The binder covers a mixed surface on its target, an SRPBCC family protein: strands rich in methionine and aromatic side chains, a neighboring helix, and loops carrying polar and charged groups.

The target sequence is MVNYKISMDINKPINEVVSLYTNLGRMTEWEPGLKEIIETKGKLFNTGSEGVLVFHYQNQEMRMKTFVESNQLPKQITIIYEMMGTWNRCVNNFKQVNAITVWEMNVEFRFSKPTETPKEKFIEQTTSGMKLFKAFVEQN

The binder, a 93-residue helical miniprotein, starts as SENKEKLEEILEVLQELMKDVQKLMEAFDSGEVDNKDAVKKIKRLIEEVEKLFDEVDKIKDDEDVKELKYFLKRFMLWLLQFLRALLSEFQNQ

In silico complex, binder last:
């Protein structure tokens, strides 16, 4: 099990940040390789909804199951991502401070077998992904 | 750029490795597999992916490569854990 917390400021008001974070039509603009979002139960990102994120770069495809455990936006949304061998729970907290949004992500990974990958590699990957969303929002 | 071309070459190597992974998945689903051969192949694939991950990780981020590098690292992190889970399935037969 790997657990960590990352905090990042976004220079936009909370409703603008949250609106973009949950905008299905625009996710392909900030999630590298994301080509298709398949809703398999309910509507994303309602609480209890399910989907599949289809990532594609050239001819290489990756599919990630997603489940919205809880949607309490604008303050919090909890999403579980799953692929064979890996379970990942992300608790996204948003707080408006003056004209900016403080975004804190609490990340939990569970593996069907212990990982030999150092924890810092997962932290680096999550931080990079958060920076991509931050840049996307701030350029809008 | 030279870094982007290097990353695209690594992606091509990963695509070839994924053909072996697909064959292993088909063999697992069908039950037509020699478990000792499967275990050996999966261990080799894990080592190959770990090596490629290190190669990608060493390439410096810049605007030309950051998205492809992010995708490749995400994919390889997933693939490593997937291969470890698959290895466990063959070892627990």
């Amino acid at each position: 099990m790997v657990n960590y917390k990352i905090s990042m400021d976004i220079n936009k008001p909370i409703n603008e940040v949250v609106s973009l974070y949950t905008n299905l039509g625009r996710m392909t603009e900030w999630e590298p390789g994301l080509k298709e979002i398949i809703e398999t139960k309910g509507k994303l990102f309602n609480t209890g909804s399910e989907g599949v994120l289809v990532f594609h770069y050239q001819n290489q495809e990756m599919r990630m199951k997603t489940f919205v455990e809880s949607n309490q936006l604008p303050k919090q949304i909890t999403i579980i991502y799953e692929m064979m061998g890996t379970w990942n729970r992300c608790v996204n907290n948003f707080k408006q401070v003056n004209a900016i949004t403080v975004w804190e992500m609490n990340v939990e990974f569970r593996f069907s077998k212990p990982t030999e990958t150092p924890k810092e590699k997962f932290i680096e990957q999550t931080t990079s992904g958060m920076k991509l969303f931050k840049a996307f929002v701030e350029q809008n | 750029s030279e870094n982007k071309e290097k990353l695209e070459e690594i992606l091509e190597v990963l695509q070839e490795l994924m053909k072996d992974v697909q064959k292993l998945m088909e063999a697992f689903d069908s039950g037509e597999v020699d478990n000792k051969d499967a275990v050996k192949k999966i261990k080799r694939l894990i080592e190959e992916v770990e090596k490629l991950f290190d190669e990608v990780d060493k390439i410096k981020d810049d605007e030309d490569v950051k998205e492809l590098k992010y995708f490749l690292k995400r994919f390889m992190l997933w693939l490593l854990q997937f291969l470890r889970a698959l290895l466990s399935e063959f070892q627990n037969q």

All structures and binding effects here come from computer prediction, not measurement. Each step makes substitutions in the baseline, the best binder so far.

What does Lys73→Gly + Leu77→Glu + Leu80→Glu + Arg84→Lys do?

It brings a large predicted loss. Glu77 puts a charge where leucine lay against target Phe122, position 84 loses its hydrogen bond to target Thr115, and the binder shifts. Positions 73 and 80 had only marginal contacts. Burying an acid and putting glycine in a helix are both plausible costs.

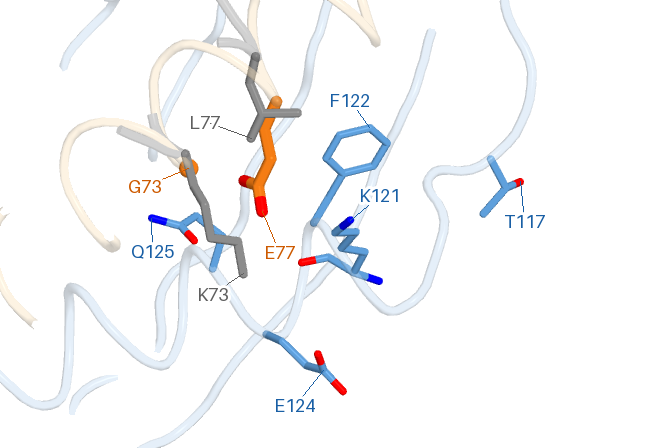
Leu77→Glu and Lys73→Gly near target Phe122 and Gln125, with old side chains gray, new ones orange and target residues blue. Here and below, any dashes link polar atoms that lie close in one sampled model; the text follows the consensus of the predictions, so the two can differ.

How does Glu8→Val + Leu68→Ile fare?

The pair ranks lower. Val8 rests against target Gln58, which glutamate only grazed, and Ile68 keeps leucine's contact with target Tyr57. These contacts do not explain the drop.

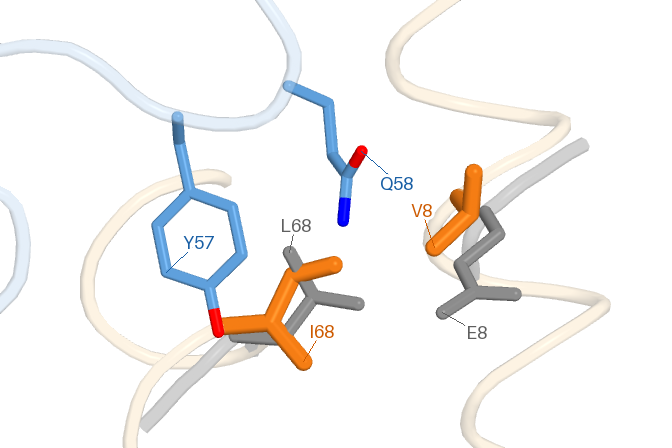
Leu68→Ile and Glu8→Val beside target Tyr57 and Gln58.

What about Phe53→Gln + Phe75→Ile?

This is a predicted loss. Position 53 no longer leans on target Lys121, and Ile75 reaches target Met62 but gives up Gln60. Reduced packing may be responsible, though neither substitution is tested alone.

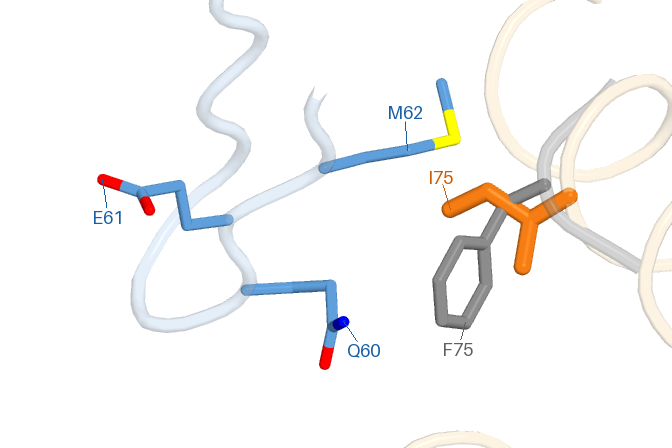
Phe75→Ile beside target Gln60 and Met62.

What follows from Tyr70→His + Arg84→Trp?

The result is a predicted gain, and both substitutions enter the baseline. His70 keeps most of tyrosine's contacts while adding hydrogen bonds to Gln125 and Ser128 on the target helix. Trp84 trades arginine's hydrogen bond to target Thr115 for packing against Thr115 and Glu116. Either the small polar ring or the broad cover over the loop could supply the benefit.

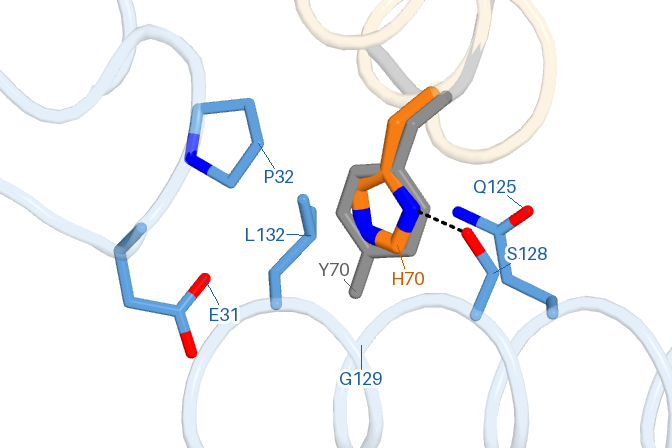
Tyr70→His among target Pro32, Gln125, Ser128 and Leu132.

Does Glu8→Tyr + Phe71→Leu change the ranking?

It stays about level, so the baseline stands. Tyr8 gains packing and a hydrogen bond with target Gln58. Leu71 keeps target Tyr57 but exchanges phenylalanine's other neighbors, including Phe55 and Met62, for Pro32 and Gly33. The two effects may offset each other.

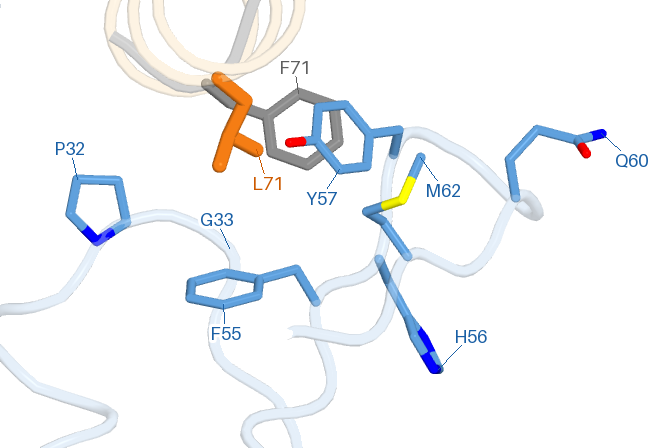
Phe71→Leu near target Pro32, Phe55, Tyr57 and Met62.

Where does His70→Tyr + Trp78→Tyr + Gln81→Asn + Ser88→Ala land?

It roughly ties and is not kept. Position 70 loses histidine's added hydrogen bonds. Tyr78 gives up a bond to the backbone of target Met84 but reaches Met64 and Thr86. Asn81, still an amide, bonds to target Thr86 and Thr115 instead of Thr115 and Thr117, while Ala88 stays against target Lys113.

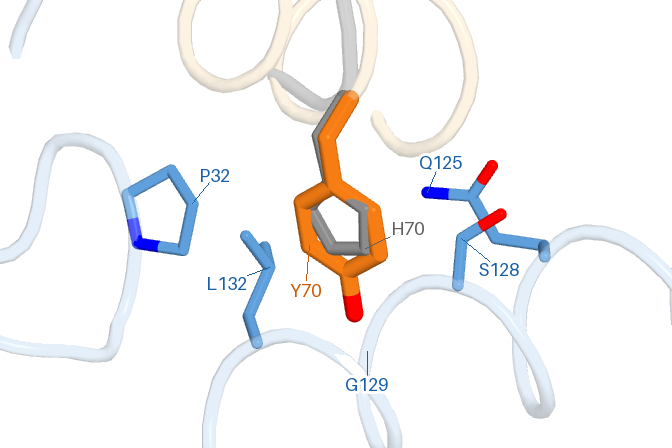
His70→Tyr near target Pro32, Gln125 and Ser128.

What comes of Glu8→Arg + Phe53→Asp + Trp78→Tyr + Ala85→Gln?

This step ranks higher and becomes the baseline. Arg8 makes fuller contact with target Gln58, and Asp53 replaces packing on target Lys121 with a salt bridge. Tyr78 lies against target Met64, Met83, Met84 and Thr86, a wider set than tryptophan reached, and hydrogen bonds to Asn88. Gln85 replaces alanine's simple contact with bonds to target Ser112 and the Lys113 backbone. The new chemistry appears complementary, but the four share the credit.

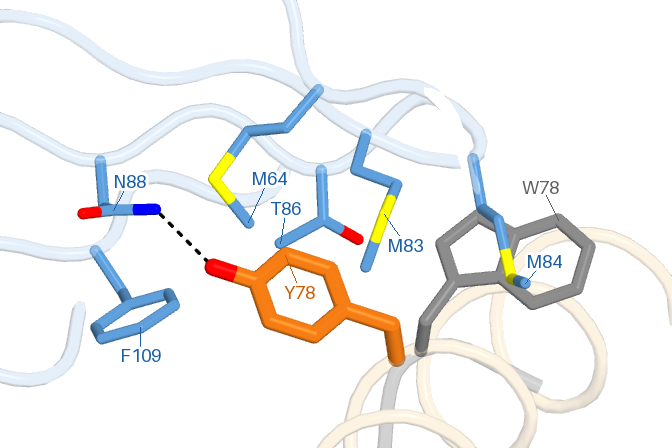
Trp78→Tyr among target Met64, Met83, Met84, Thr86 and Asn88.

How does the design respond to Leu11→Phe + Phe75→Gly?

Predicted binding hardly moves, and the baseline stays. Phe11 keeps target Tyr57 and Gln58 but loses Gln60. Gly75 gives up the ring's contacts with target Gln60, Met62 and Met84, while its backbone bonds to Tyr57. Binder Leu14 and Met18 also settle against that tyrosine, perhaps compensating.

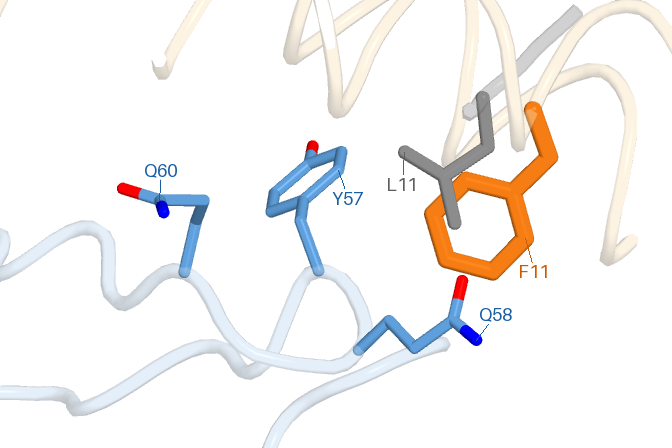
Leu11→Phe beside target Tyr57, Gln58 and Gln60.

What is the effect of Leu79→Ala + Asn92→Arg?

The ranking is essentially unchanged, and neither is adopted. Ala79 nearly loses touch with target Met84, and Arg92 brings a positive charge near target Lys113. Both look unfavorable, so these contacts may carry little weight.

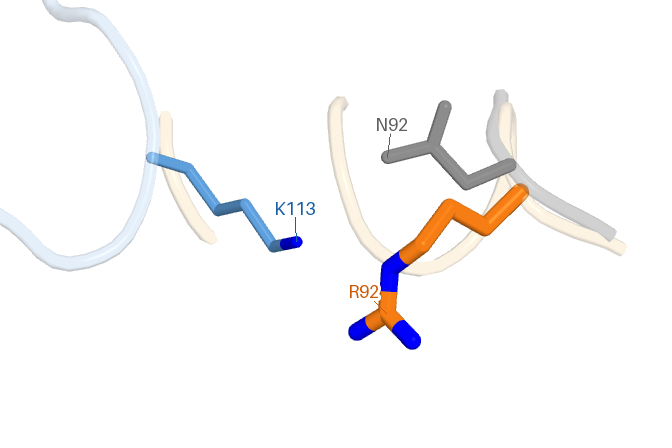
Asn92→Arg near target Lys113.

And Gln15→Ser + Gln85→Ala?

They make little predicted difference and are set aside. Ser15 bonds to target Asn59 and Gln60 instead of the Gln58 backbone. Ala85 loses glutamine's hydrogen bonds but rests on target Lys113, suggesting those bonds are dispensable here.

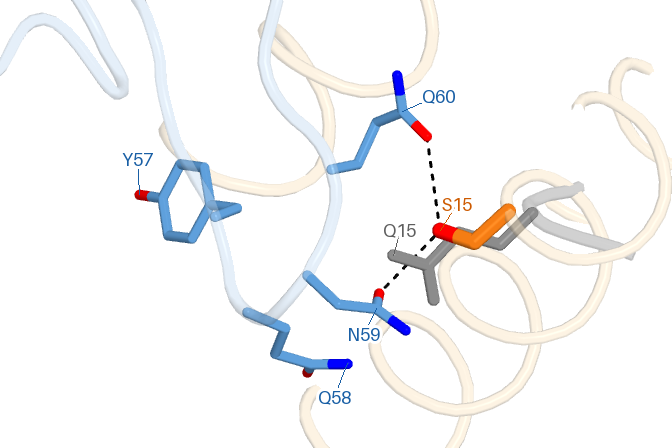
Gln15→Ser near target Gln58, Asn59 and Gln60.

What happens with Gln15→Asn + Leu77→Phe + Gln81→His + Gln85→Asp?

A predicted loss follows. Asn15 and Asp85 lose the glutamines' hydrogen bonds to the target loops. Phe77 keeps target Phe122 but swaps Gln125 for Phe109. His81 retains the bonds to target Thr115 and Thr117 while leaving Thr86. The two added rings may fit poorly, though the cause is not isolated.

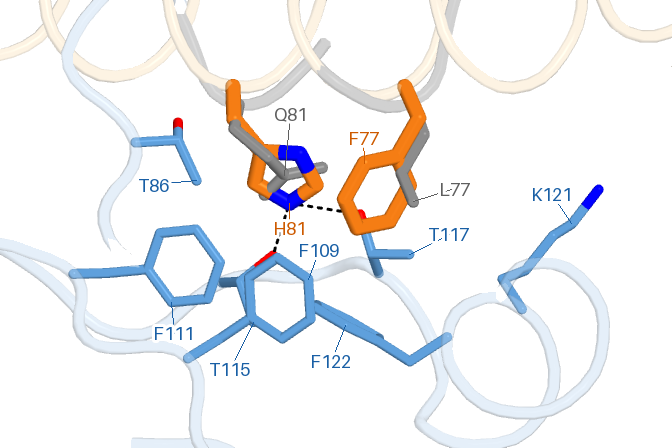
Gln81→His and Leu77→Phe near target Phe109, Phe111, Thr115 and Phe122.

How does Arg74→Glu + Phe75→Leu + Tyr78→Met + Trp84→Ala compare?

It ranks lower than the baseline. Reversing the charge at 74 removes the salt bridge to target Glu31. Leu75 loses target Met84, Met78 loses some packing and the bond to target Asn88, and Ala84 uncovers target Thr115 and Glu116. Any of these could contribute.

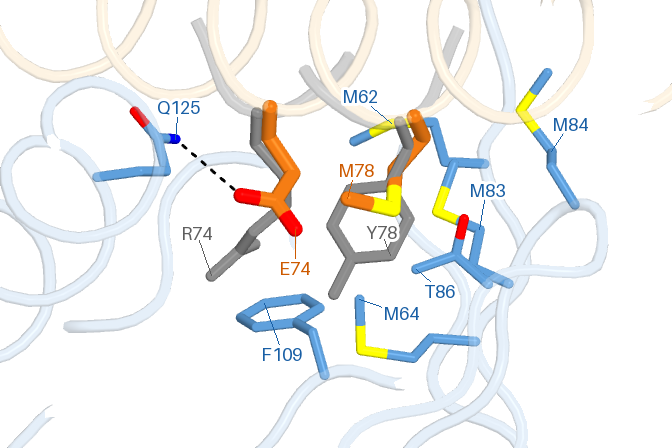
Arg74→Glu and Tyr78→Met near target Met62, Met83, Thr86 and Gln125.

What does Gln81→Phe + Glu89→Asp bring?

The predicted loss is large. Phe81 still touches target Thr86 and Phe111, but its ring cannot make glutamine's hydrogen bonds to Thr115 and Thr117. Binder Tyr78 also loses its bond to target Asn88. Asp89 gains a salt bridge to target Lys113, so a bulky ring among the threonines seems the likelier problem.

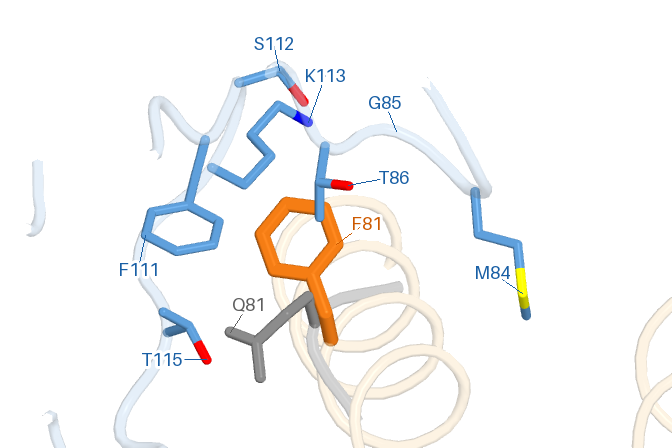
Gln81→Phe near target Thr86, Phe111 and Thr115.

Where does Leu79→Val + Asn92→Asp rank?

It comes out about even, leaving the baseline in place. Val79 preserves contact with target Met84. Asp92 forms a salt bridge with target Lys113, which asparagine only brushed. Since arginine at 92 also appeared in a tie, charge there seems to matter little.

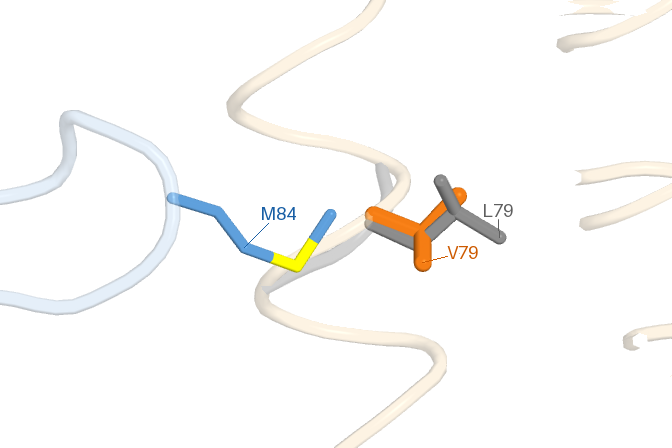
Leu79→Val beside target Met84.

What results from Leu11→Ser + Glu67→Val + His70→Trp + Trp84→Tyr?

Together they give a predicted loss. Ser11 largely withdraws from target Tyr57, Gln58 and Gln60, while Val67 stays on target Pro32. Trp70 covers the target helix without histidine's hydrogen bonds, and Tyr84 keeps target Glu116 but not Thr115. Lost packing and lost bonds may both count.

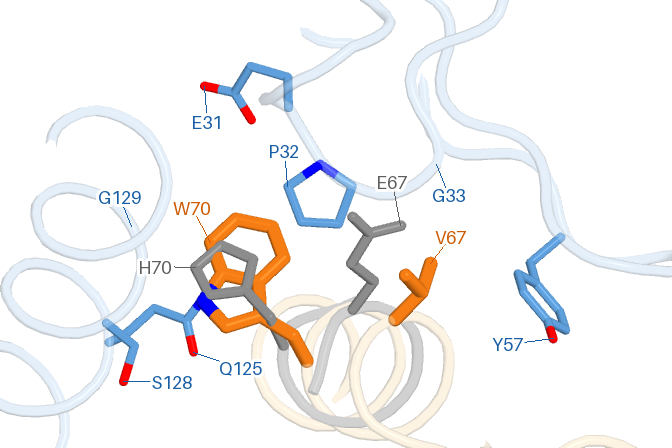
His70→Trp and Glu67→Val near target Pro32, Gln125 and Ser128.

How about Leu11→Met + Glu12→Val?

No clear gain or loss is predicted, and the baseline holds. Met11 keeps target Gln58 and Gln60 but loses Tyr57, so another sizable nonpolar side chain seems acceptable. Position 12 remains at the fringe of target Gln58.

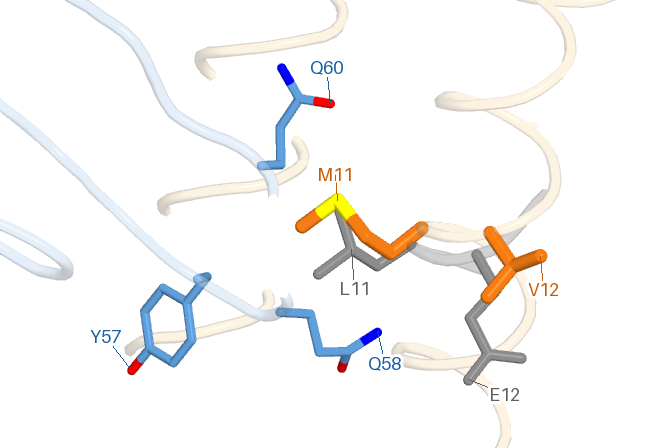
Leu11→Met and Glu12→Val beside target Tyr57, Gln58 and Gln60.

Does Phe71→Tyr + Glu89→Asp make a difference?

The pair ranks alongside the baseline and is not retained. Tyr71 keeps phenylalanine's contacts and adds a bond to the backbone of target Gln60, while Asp89 again pairs with target Lys113. Its harmlessness here further implicates Phe81 in the earlier loss.

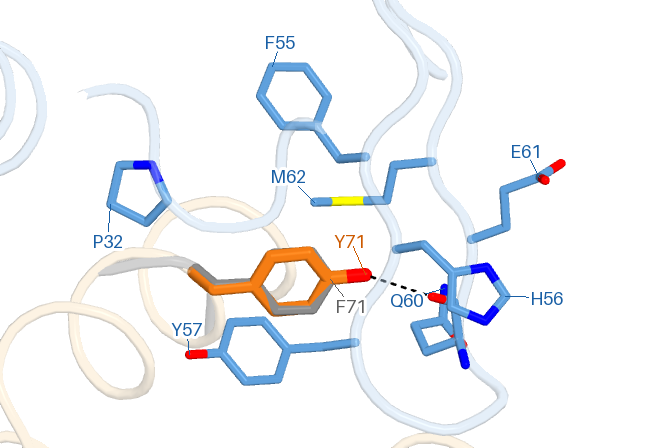
Phe71→Tyr among target Phe55, Tyr57, Gln60 and Met62.

What is predicted for Lys73→Leu + Tyr78→Asn?

This step ranks far lower. Leu73 removes a like charge near target Lys121 and meets Gln125, but Asn78 loses target Met64, Thr86 and Asn88. The binder shifts, and its Asp53 and Asp57 lose their salt bridges to target Lys121. That wider rearrangement may explain the size of the drop.

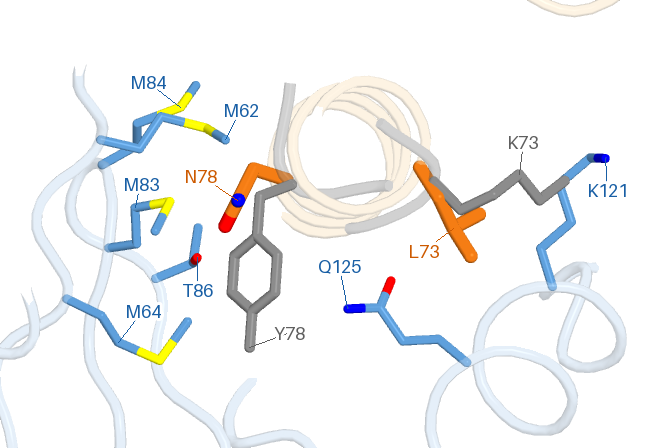
Tyr78→Asn and Lys73→Leu near target Met64, Met83, Lys121 and Gln125.

How does Glu67→Lys + Phe75→Met + Tyr78→Thr + Ser88→Arg turn out?

It is a near tie and is not carried forward. Met75 loses target Met84, and Thr78 retains only target Met83 and Met84. New polar links may compensate: Lys67 bonds to the backbone of target Glu29, and Arg88 bonds to that of target Pro114 while forming a salt bridge with Glu116.

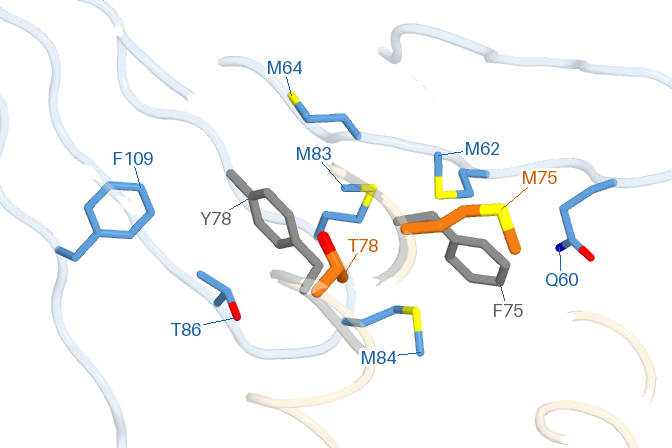
Tyr78→Thr and Phe75→Met near target Met62, Met83 and Met84.

The best design combines Glu8→Arg + Phe53→Asp + Tyr70→His + Trp78→Tyr + Arg84→Trp + Ala85→Gln. It ranks far higher than the start, and its interface is predicted with confidence.

Its sequence is SENKEKLREILEVLQELMKDVQKLMEAFDSGEVDNKDAVKKIKRLIEEVEKLDDEVDKIKDDEDVKELKHFLKRFMLYLLQFLWQLLSEFQNQ

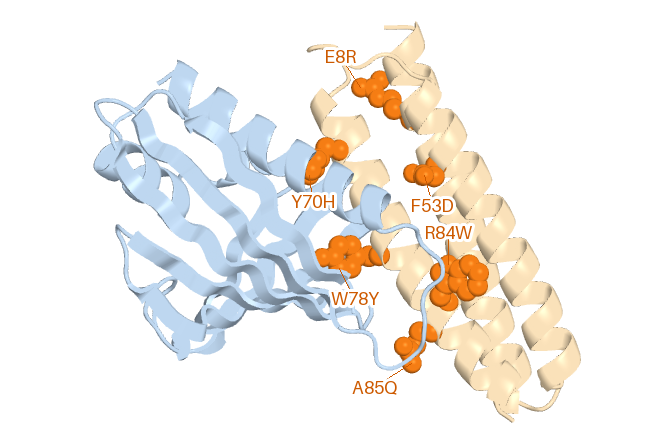
The final complex, with the target pale blue, the binder pale orange and side chains that differ from the start as orange spheres.

What does this target want from a binder?

The predictions favor an interface carried by the binder's third helix, although every step changed several residues, so individual preferences are inferences. Nonpolar packing comes from Phe71 and Tyr78 on the target strands and Leu77 against target Phe122. Around these, the favored design places histidine at 70 to bond with the target helix, arginine at 74 opposite target Glu31, an amide at 81 among the target threonines, and tryptophan at 84 over the adjoining loop. Acids at binder positions 53 and 57 face target Lys121, and a sizable nonpolar residue at 11 covers target Gln58.

Binder positions 71, 75, 79, 85 and 92 tolerate variation in some combinations, and extra salt bridges to target Lys113 bring no evident predicted gain. The clearest thing to avoid is phenylalanine at 81. Acids at 74 or 77, asparagine at 78 and replacements of Lys73 also deserve caution, since each appears only in designs that rank lower.